Tuning an antibody Fv against a Campbellbacteria protein

The target is a protein from Candidatus Campbellbacteria, annotated as containing a dATP/dGTP diphosphohydrolase N-terminal domain.

Target sequence: MERYQYARAVEKMMEAIPKEIGERKFHSEKHAYACSAEEKYAHCKYLLNNVLSLFDIGKKEKASRHLAFAQALLWTQSKFSIKELMEANMPDEAEFSEYK

Starting Fv: VH: EVQLQQSGAELVRPGALVKLSCKASGFTITSYDIHWVKQRPEQGLELIGWIVPRYGKTIYDPKFQDKASITADTSSNTAYLQLSSLTSEDTAVYYCARPQNGYLAYWGQGTTLTVSS VL: DIKMTQSPSSMSASLGESVTITCKASRDIVDMLSWYQQKPWKSPKTLIYYASKLADGVPSRFSGSGSGQDYSLTISSLESDDTATYYCLQTFKNPWTFGSGTKLELK

Folding the sequences together gives this model.
């Protein structure tokens, strides 16, 4: 993915998170079933806020992992289907050709 | 509340070195990039570079690479801009800024640097 | 480096009018552009990001448009408080570059 694709995906994911939720990291030992929806959204904001920063320092794989984890959390919160997540990561003109 | 508080105005001689500070509150700088922007009255805004404290990386606009040194002290939650070999071209207001969502969302109040012989 | 050509360099307008400021990039920057307002003696403030998205707390009379290389900021229903210098910034590629600025004065 190019920088603009990460930027678009991040913005789309951010739009699905309630604005009043501040960013917050998970505790490393806490399991998902012990996390509230607010905590999951807060961690999504933390991950998403780091995607472009990681890309810009040449850590593209880590940027992708941050985006993917945030997307998985939002999927578990019923904000997106898998199809919608795949589309969010693709170029406008090639929705299904590059990211199957 | 997110705030960036910058150090006070500086009056320095040519050839000197100066270190400007940008103290963050309402967030930790280990979680965000801090950008530095130069503004001369007739030249508009110029990005100097930024620091990614979490990964110990600093990125510079090539024209500032030999002029500027950007650092951070995570224990004091403060970023720094050091300028060396000062000339009249360095007379400007210097801003620090924090990005959010791919734009410079929060700005410090600016520090005026005057280089005078 | 990506050059941002901003125009006009200055303008005057009357209260209640609508004005448009433009930025042209030296290459396609794919909407990776933001607009900033700087009032006299103050730090810049974000108006628009990703070419057309309104930053939080910014009145809807500010709007951004454009794509590819050509972008515009439109300010409708001008108020005296809109006296400021306006800058665009591209964040498509390092080094990030600002437009040269547009000074807006109300008559």
């Amino acid at each position: 993915m190019e920088r603009y694709q990460y930027a678009r995906a991040v913005e789309k994911m951010m739009e699905a998170i309630p604005k009043e939720i501040g960013e917050r990291k998970f505790h490393s030992e806490k399991h998902a079933y012990a996390c509230s929806a607010e905590e999951k959204y807060a961690h999504c904001k933390y991950l998403l806020n780091n995607v472009l920063s990681l890309f810009d320092i040449g850590k593209k794989e880590k940027a992708s992992r941050h985006l993917a984890f945030a997307q998985a959390l939002l999927w578990t919160q019923s904000k997106f289907s898998i199809k919608e997540l795949m589309e969010a990561n693709m170029p406008d003109e090639a929705e299904f050709s590059e990211y199957k | 509340e997110v705030q960036l508080q910058q150090s006070g105005a500086e009056l320095v001689r040519p050839g000197a070195l100066v270190k400007l500070s940008c103290k963050a509150s309402g967030f930790t700088i280990t979680s965000y990039d801090i950008h530095w922007v130069k503004q001369r009255p007739e030249q508009g805004l110029e990005l100097i570079g930024w620091i990614v404290p979490r990964y110990g990386k600093t990125i510079y606009d090539p024209k500032f690479q030999d002029k500027a040194s950007i650092t951070a002290d995570t224990s004091s939650n403060t970023a720094y801009l050091q300028l060396s070999s000062l000339t009249s071209e360095d007379t400007a207001v210097y801003y620090c800024a924090r990005p959010q969502n791919g734009y410079l969302a929060y700005w410090g109040q600016g520090t005026t640097l005057t280089v005078s012989s | 480096d990506i050059k941002m050509t901003q125009s006009p360099s200055s303008m005057s307008a009357s209260l209640g009018e609508s004005v448009t400021i433009t930025c042209k990039a030296s290459r396609d920057i794919v909407d990776m552009l933001s607009w900033y307002q700087q009032k006299p003696w103050k730090s810049p403030k974000t108006l628009i990001y990703y070419a057309s998205k309104l930053a939080d707390g910014v009145p809807s009379r500010f709007s951004g448009s454009g794509s590819g290389q050509d972008y515009s900021l439109t300010i409708s229903s001008l108020e005296s408080d809109d006296t400021a210098t306006y800058y665009c910034l591209q964040t498509f590629k390092n080094p990030w570059t600002f437009g040269s600025g547009t000074k807006l004065e109300l008559k």

The site is mostly helical. The light chain faces the target's N-terminal stretch, from Arg3 to Lys19, while the heavy chain covers Glu23 and the surface from Tyr46 to Lys62. Numbering is sequential along each chain and follows no antibody scheme.

All structures and binding effects here are computed, and none is measured. Each mutant is built on and compared with the reference, the best design so far.

1. Light Y50I replaces a CDR-L2 tyrosine that lies against target Ala7 and Glu11. The mutant ranks far worse, and the starting design remains the reference. No reliable bound arrangement emerges, so new contacts cannot be read. A short, branched side chain may be unable to cover the helix as the flat ring does.

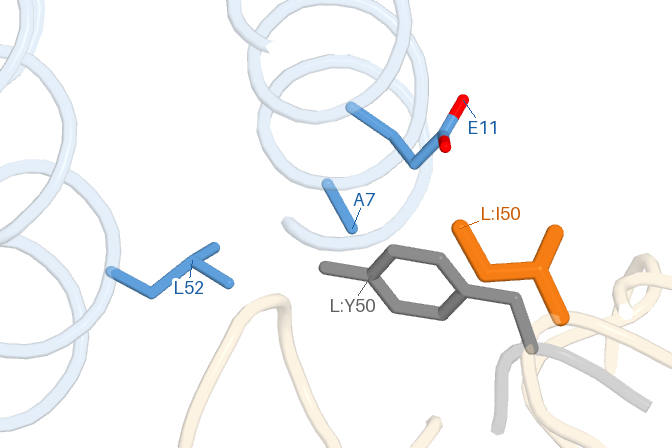
Light Y50I near target Ala7, Glu11 and Leu52, with the old side chain in gray, the new one in orange and target residues in blue. The close-ups each come from a single predicted structure, whose polar contacts are dashed; only those that persist from model to model count as bonds in the text.

2. Heavy Y32H and P99S come together. Tyr32, in CDR-H1, hydrogen bonds to target Glu23 and rests against it and Asn49; Pro99, in CDR-H3, has no consistent contact. The pair is predicted to bind better and becomes the reference. His32 only grazes Asn49, and Ser99 has no steady partner. Elsewhere, heavy Val52, Arg54 and Ile59 gain packing on target Ser53, Tyr46 and Asp56 respectively, while heavy Tyr55 leaves Lys62. CDR-H2 may be seating more favorably, but neither change can be credited alone.

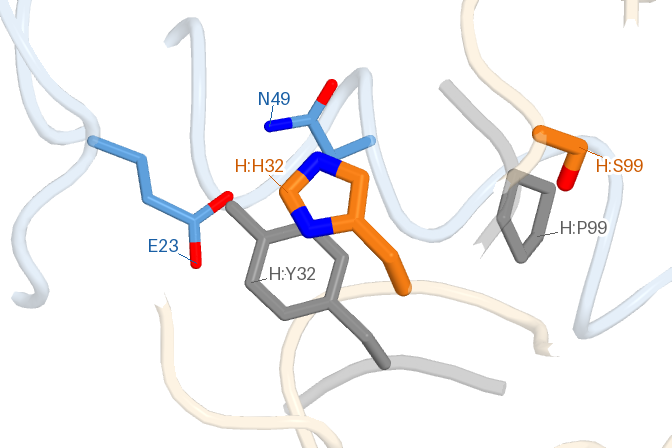
Heavy Y32H and P99S, with target Glu23 and Asn49.

3. Heavy S31H and I59M alter a serine that brushes target Glu23 and Asn49 and an isoleucine that packs against Asp56. Together they are predicted to be severely damaging, and both are dropped. The complex has no dependable pose. Histidine could crowd the interface, or flexible methionine could pack less well; this pairing cannot separate the two.

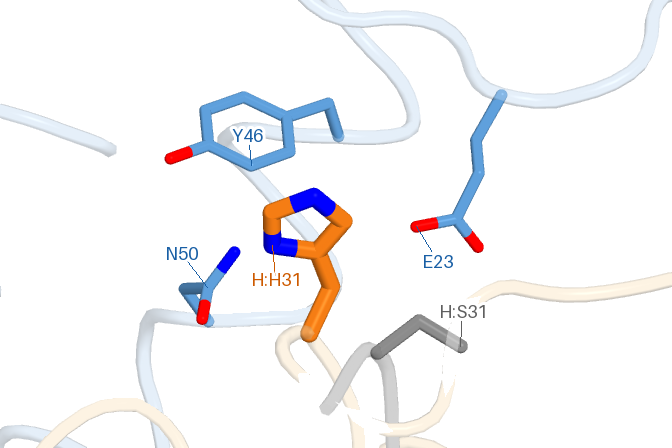
Heavy S31H, with target Glu23, Tyr46 and Asn50.

4. Light R27N changes a CDR-L1 arginine with no lasting target contact. The mutant ranks worse, so arginine stays. Asparagine makes no steady contact either, leaving the loss unexplained by direct interactions. A longer-range attraction to acidic target residues is one possibility.

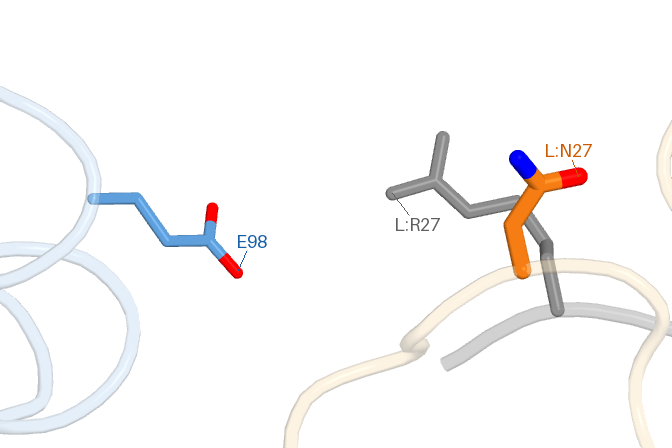
Light R27N, with target Glu98.

5. Light V30F replaces a CDR-L1 valine that touches target Tyr4 and Asp92. It is predicted to bind far worse and is set aside. The model finds no convincing placement for the antibody. Perhaps a broad, rigid ring fits poorly beside Tyr4, and it offers no charge to complement the aspartate.

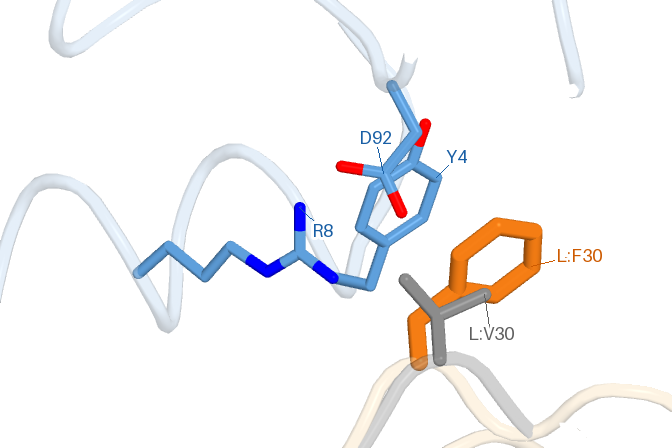
Light V30F, with target Tyr4, Arg8 and Asp92.

6. Light V30R changes the same valine, which sits against target Tyr4 and Asp92. This is predicted to be advantageous, and the mutant is the new reference. Arginine keeps the Tyr4 packing and adds salt bridges to Asp92 and Glu95. Its flexible stem probably does the valine's job while its charged tip reaches the acids, so length is acceptable here with suitable shape and chemistry.

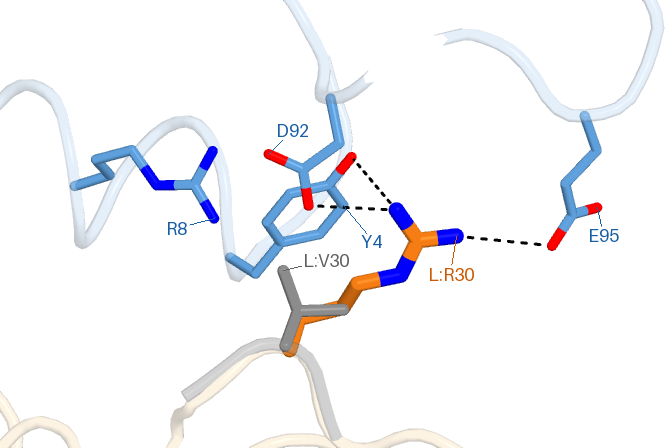
Light V30R, with target Tyr4, Arg8, Asp92 and Glu95.

7. Light K93S shortens a CDR-L3 lysine that has no regular partner on the target. The ranking is essentially level, and the reference stands. Serine also stays clear of the target, which suggests that this side chain contributes little.

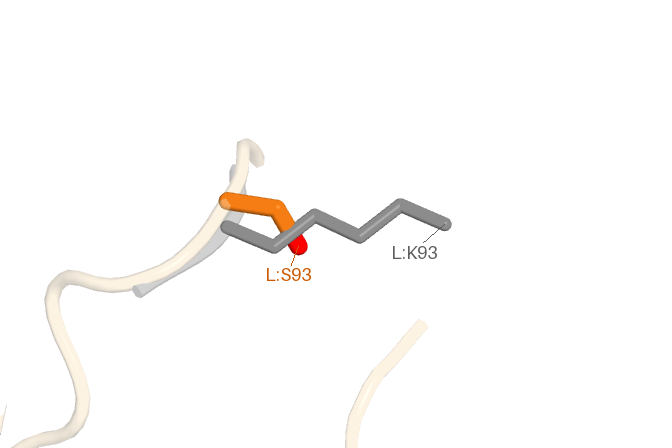
Light K93S, with no target residue near enough to draw.

8. Heavy H32T is paired with light Y50K. The histidine lightly touches target Asn49, and the tyrosine covers Ala7 and Glu11. The mutant is predicted to bind worse, so neither change is kept. Thr32 has no steady contact. Lys50 forms a salt bridge with Glu11, and light Arg30 gains one with Glu98, but the ring's packing is gone. Light Tyr49 also loses its hold on Glu11, and light Asp56 its salt bridge to Lys19. The new charge pairs apparently fail to repay these losses, though the threonine may share the blame.

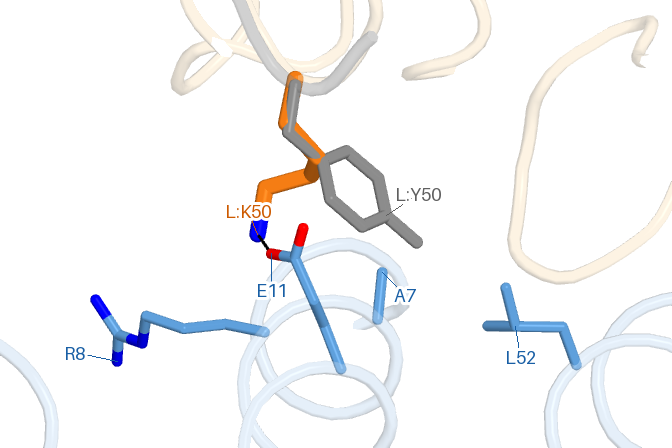
Light Y50K, with target Ala7, Arg8, Glu11 and Leu52.

9. Light R30A trims the arginine that packs on target Tyr4 and pairs with Asp92 and Glu95. It ranks worse, and Arg30 is retained. Alanine still touches Tyr4 but cannot form the salt bridges, supporting the idea that arginine's advantage comes from reaching the acidic patch.

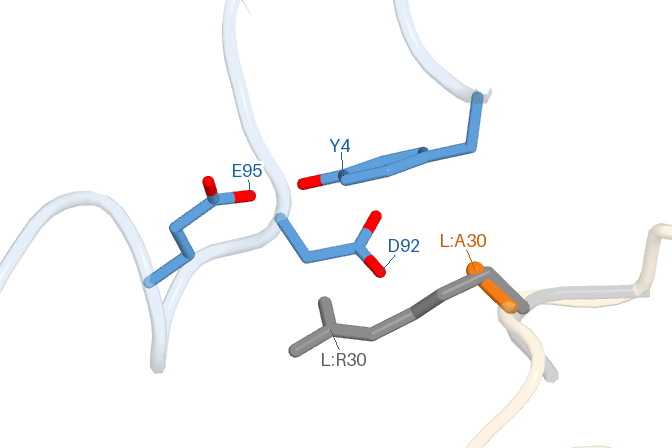
Light R30A, with target Tyr4, Asp92 and Glu95.

10. Light W96F changes the CDR-L3 tryptophan that lies against target Arg3. The mutant is predicted to bind better and takes over as the reference. Phenylalanine preserves that contact, and heavy Asn101 in CDR-H3 now packs against target Val10. The smaller ring may let the neighboring loop settle closer while still offering the arginine an aromatic face.

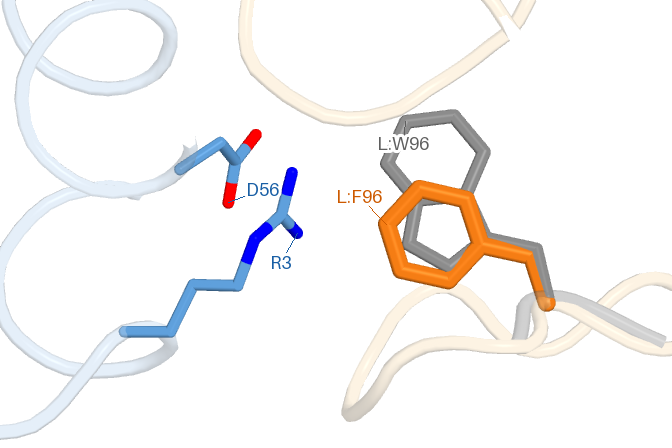
Light W96F, with target Arg3 and Asp56.

11. Heavy R54V accompanies light Y50N. Arg54 packs against and hydrogen bonds to target Tyr46, close to the like charge of Lys25; Tyr50 rests on Ala7 and Glu11. The combination is predicted to be damaging and is discarded. Val54 has no steady contact, Asn50 merely skims Glu11, and light Lys53 stops packing on that glutamate. Both chains give up interactions, so either change could be responsible.

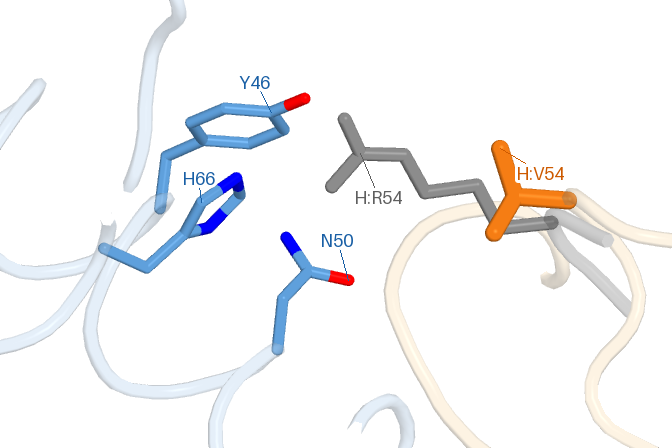
Heavy R54V, with target Tyr46, Asn50 and His66.

12. Heavy R54Q, on its own, replaces the arginine that engages target Tyr46 near Lys25. It is predicted to be tolerated, without displacing the reference. Glutamine keeps the hydrogen bond and gives up the packing. The like-charge approach to Lys25 disappears, as does another between heavy Asp33 and target Asp56. These effects may cancel, and a positive charge seems unnecessary here.

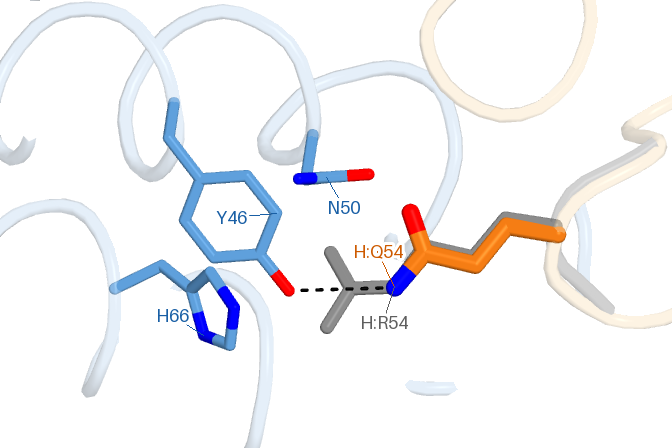
Heavy R54Q, with target Tyr46, Asn50 and His66.

13. Heavy T30M changes a threonine in marginal contact with target Asn50. The mutant ranks about the same, and threonine stays. Methionine finds no steady partner, as might be expected at the rim of the site. Heavy Asp33 again loses its closeness to target Asp56, with no evident benefit.

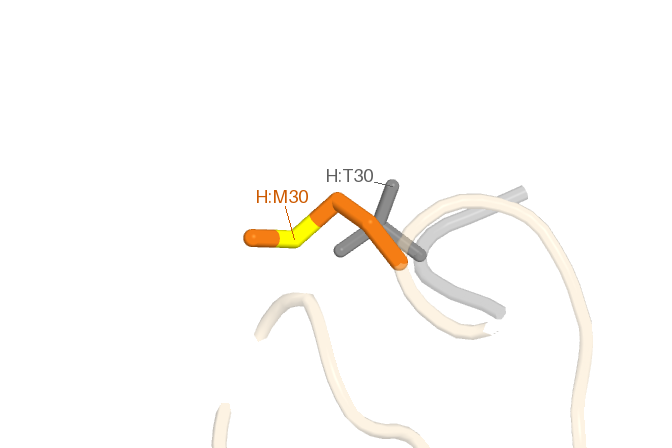
Heavy T30M, with no target residue within drawing range.

14. Heavy K57R swaps a CDR-H2 lysine that leans on target Ile57. Predicted binding hardly moves, so the reference is unchanged. Arginine keeps the packing and adds a hydrogen bond to the Ile57 backbone, while heavy Ser31 loses the one it makes to Glu23 in the reference. The trade may simply be even.

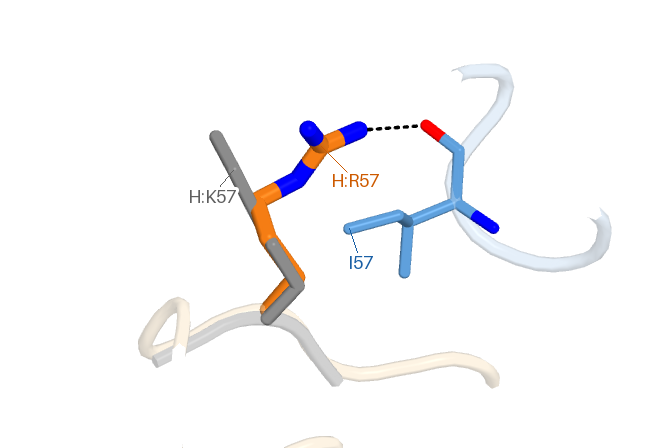
Heavy K57R, with target Ile57.

15. Light F92L replaces a CDR-L3 phenylalanine packed against target Tyr4. The change is predicted to be neutral and is not carried forward. Leucine packs there too, although the hydrogen bond from heavy Ser31 to Glu23 drops out. Hydrophobic contact seems sufficient here, with or without a ring.

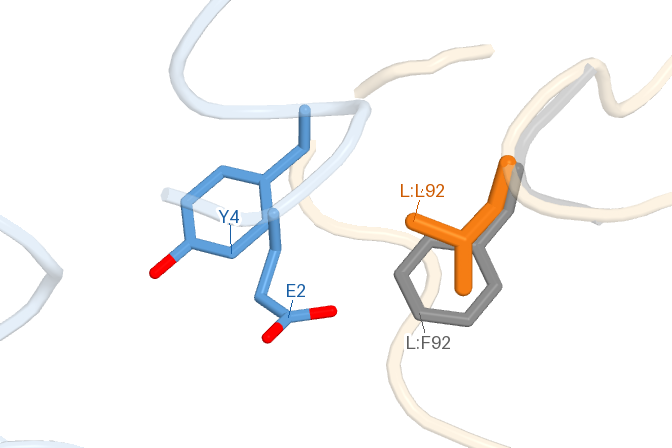
Light F92L, with target Glu2 and Tyr4.

16. Heavy Y55N changes the CDR-H2 tyrosine spanning target Leu54 and Ile57. The mutant is predicted to bind worse, and the tyrosine remains. Asparagine reaches only Ile57, and heavy Val52 comes away from Ser53. A small polar amide probably covers this hydrophobic patch too poorly.

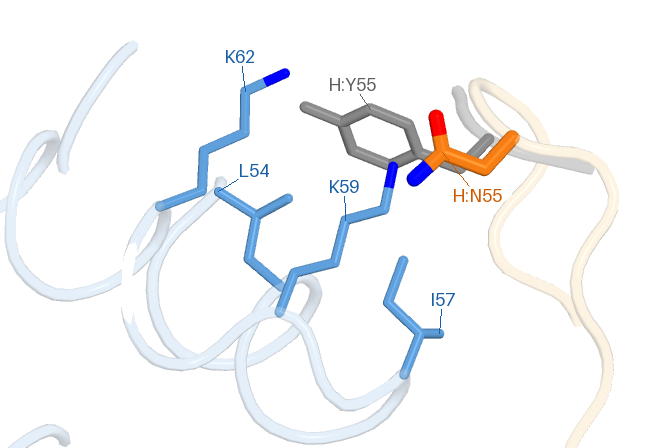
Heavy Y55N, with target Leu54, Ile57, Lys59 and Lys62.

17. Heavy H32K and D33R alter adjacent residues. In the current reference, His32 packs against target Asn49, and Asp33 hydrogen bonds to Ser53 near the like charge of Asp56. The mutant ranks far worse and is not adopted. Lys32 forms a salt bridge with Glu23 and Arg33 with Asp56, and heavy Trp50 gains contact with Ile57. However, Arg33 now only packs on Ser53 and approaches the positive target Arg3. Heavy Ser31 and Arg54 lose their hydrogen bonds to Glu23 and Tyr46, and heavy Asn101 leaves Val10. Repulsion and crowding may outweigh the new pairs, though the fault cannot be assigned to one change.

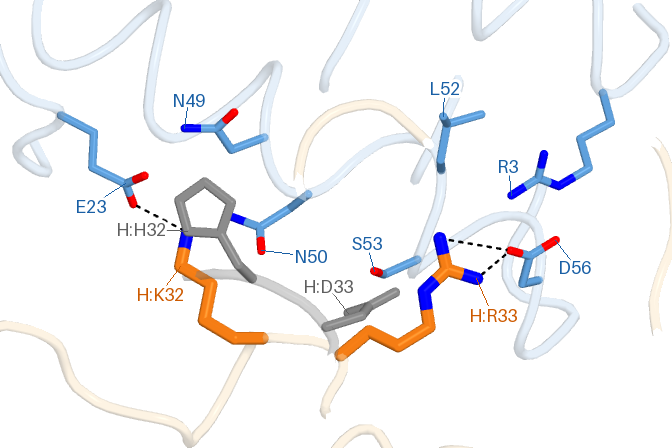
Heavy H32K and D33R, with target Arg3, Glu23, Asn49, Ser53 and Asp56.

18. Heavy W50F changes the tryptophan resting against target Asp56. It ranks level with the reference, which is kept. Phenylalanine maintains the packing, and light Asn94 gains a hydrogen bond to Asp56. Either ring appears adequate.

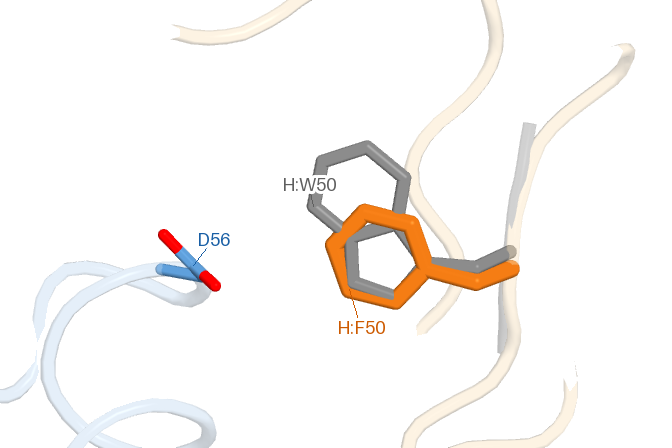
Heavy W50F, with target Asp56.

The best design overall is mutant 10, carrying heavy Y32H and P99S with light V30R and W96F. It ranks far better than the start, and its predicted interface is moderately confident.

Final Fv: VH: EVQLQQSGAELVRPGALVKLSCKASGFTITSHDIHWVKQRPEQGLELIGWIVPRYGKTIYDPKFQDKASITADTSSNTAYLQLSSLTSEDTAVYYCARSQNGYLAYWGQGTTLTVSS VL: DIKMTQSPSSMSASLGESVTITCKASRDIRDMLSWYQQKPWKSPKTLIYYASKLADGVPSRFSGSGSGQDYSLTISSLESDDTATYYCLQTFKNPFTFGSGTKLELK

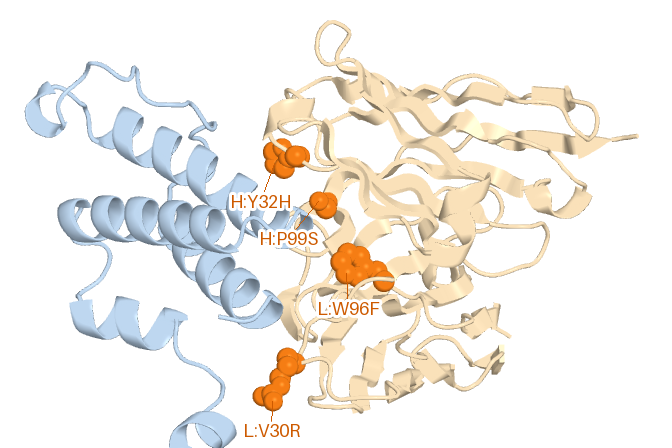
The final complex, with the target in pale blue, the binder in pale orange and side chains that differ from the start as orange spheres.

On the light chain, the predictions favor tyrosine at position 50 over target Ala7 and Glu11, flanked by Tyr49 and Lys53, which engage Glu11 and Glu15. They favor arginine at 30, lying on target Tyr4 and reaching Asp92, and phenylalanine over tryptophan at 96 against Arg3. Position 92 accepts either phenylalanine or leucine.

On the heavy chain, they favor tyrosine at 55 across target Leu54 and Ile57, and the combination of His32 with Ser99. Arginine or glutamine at 54 supplies the hydrogen bond to Tyr46, either tested ring serves at 50, and lysine or arginine suits 57.

The predictions argue against stripping the rings from light 50 or heavy 55, placing phenylalanine or alanine at light 30, or exchanging light Arg27 for asparagine. They also disfavor heavy His31 with Met59, and heavy Lys32 with Arg33. In these models, new salt bridges help when the existing packing and hydrogen bonds survive alongside them.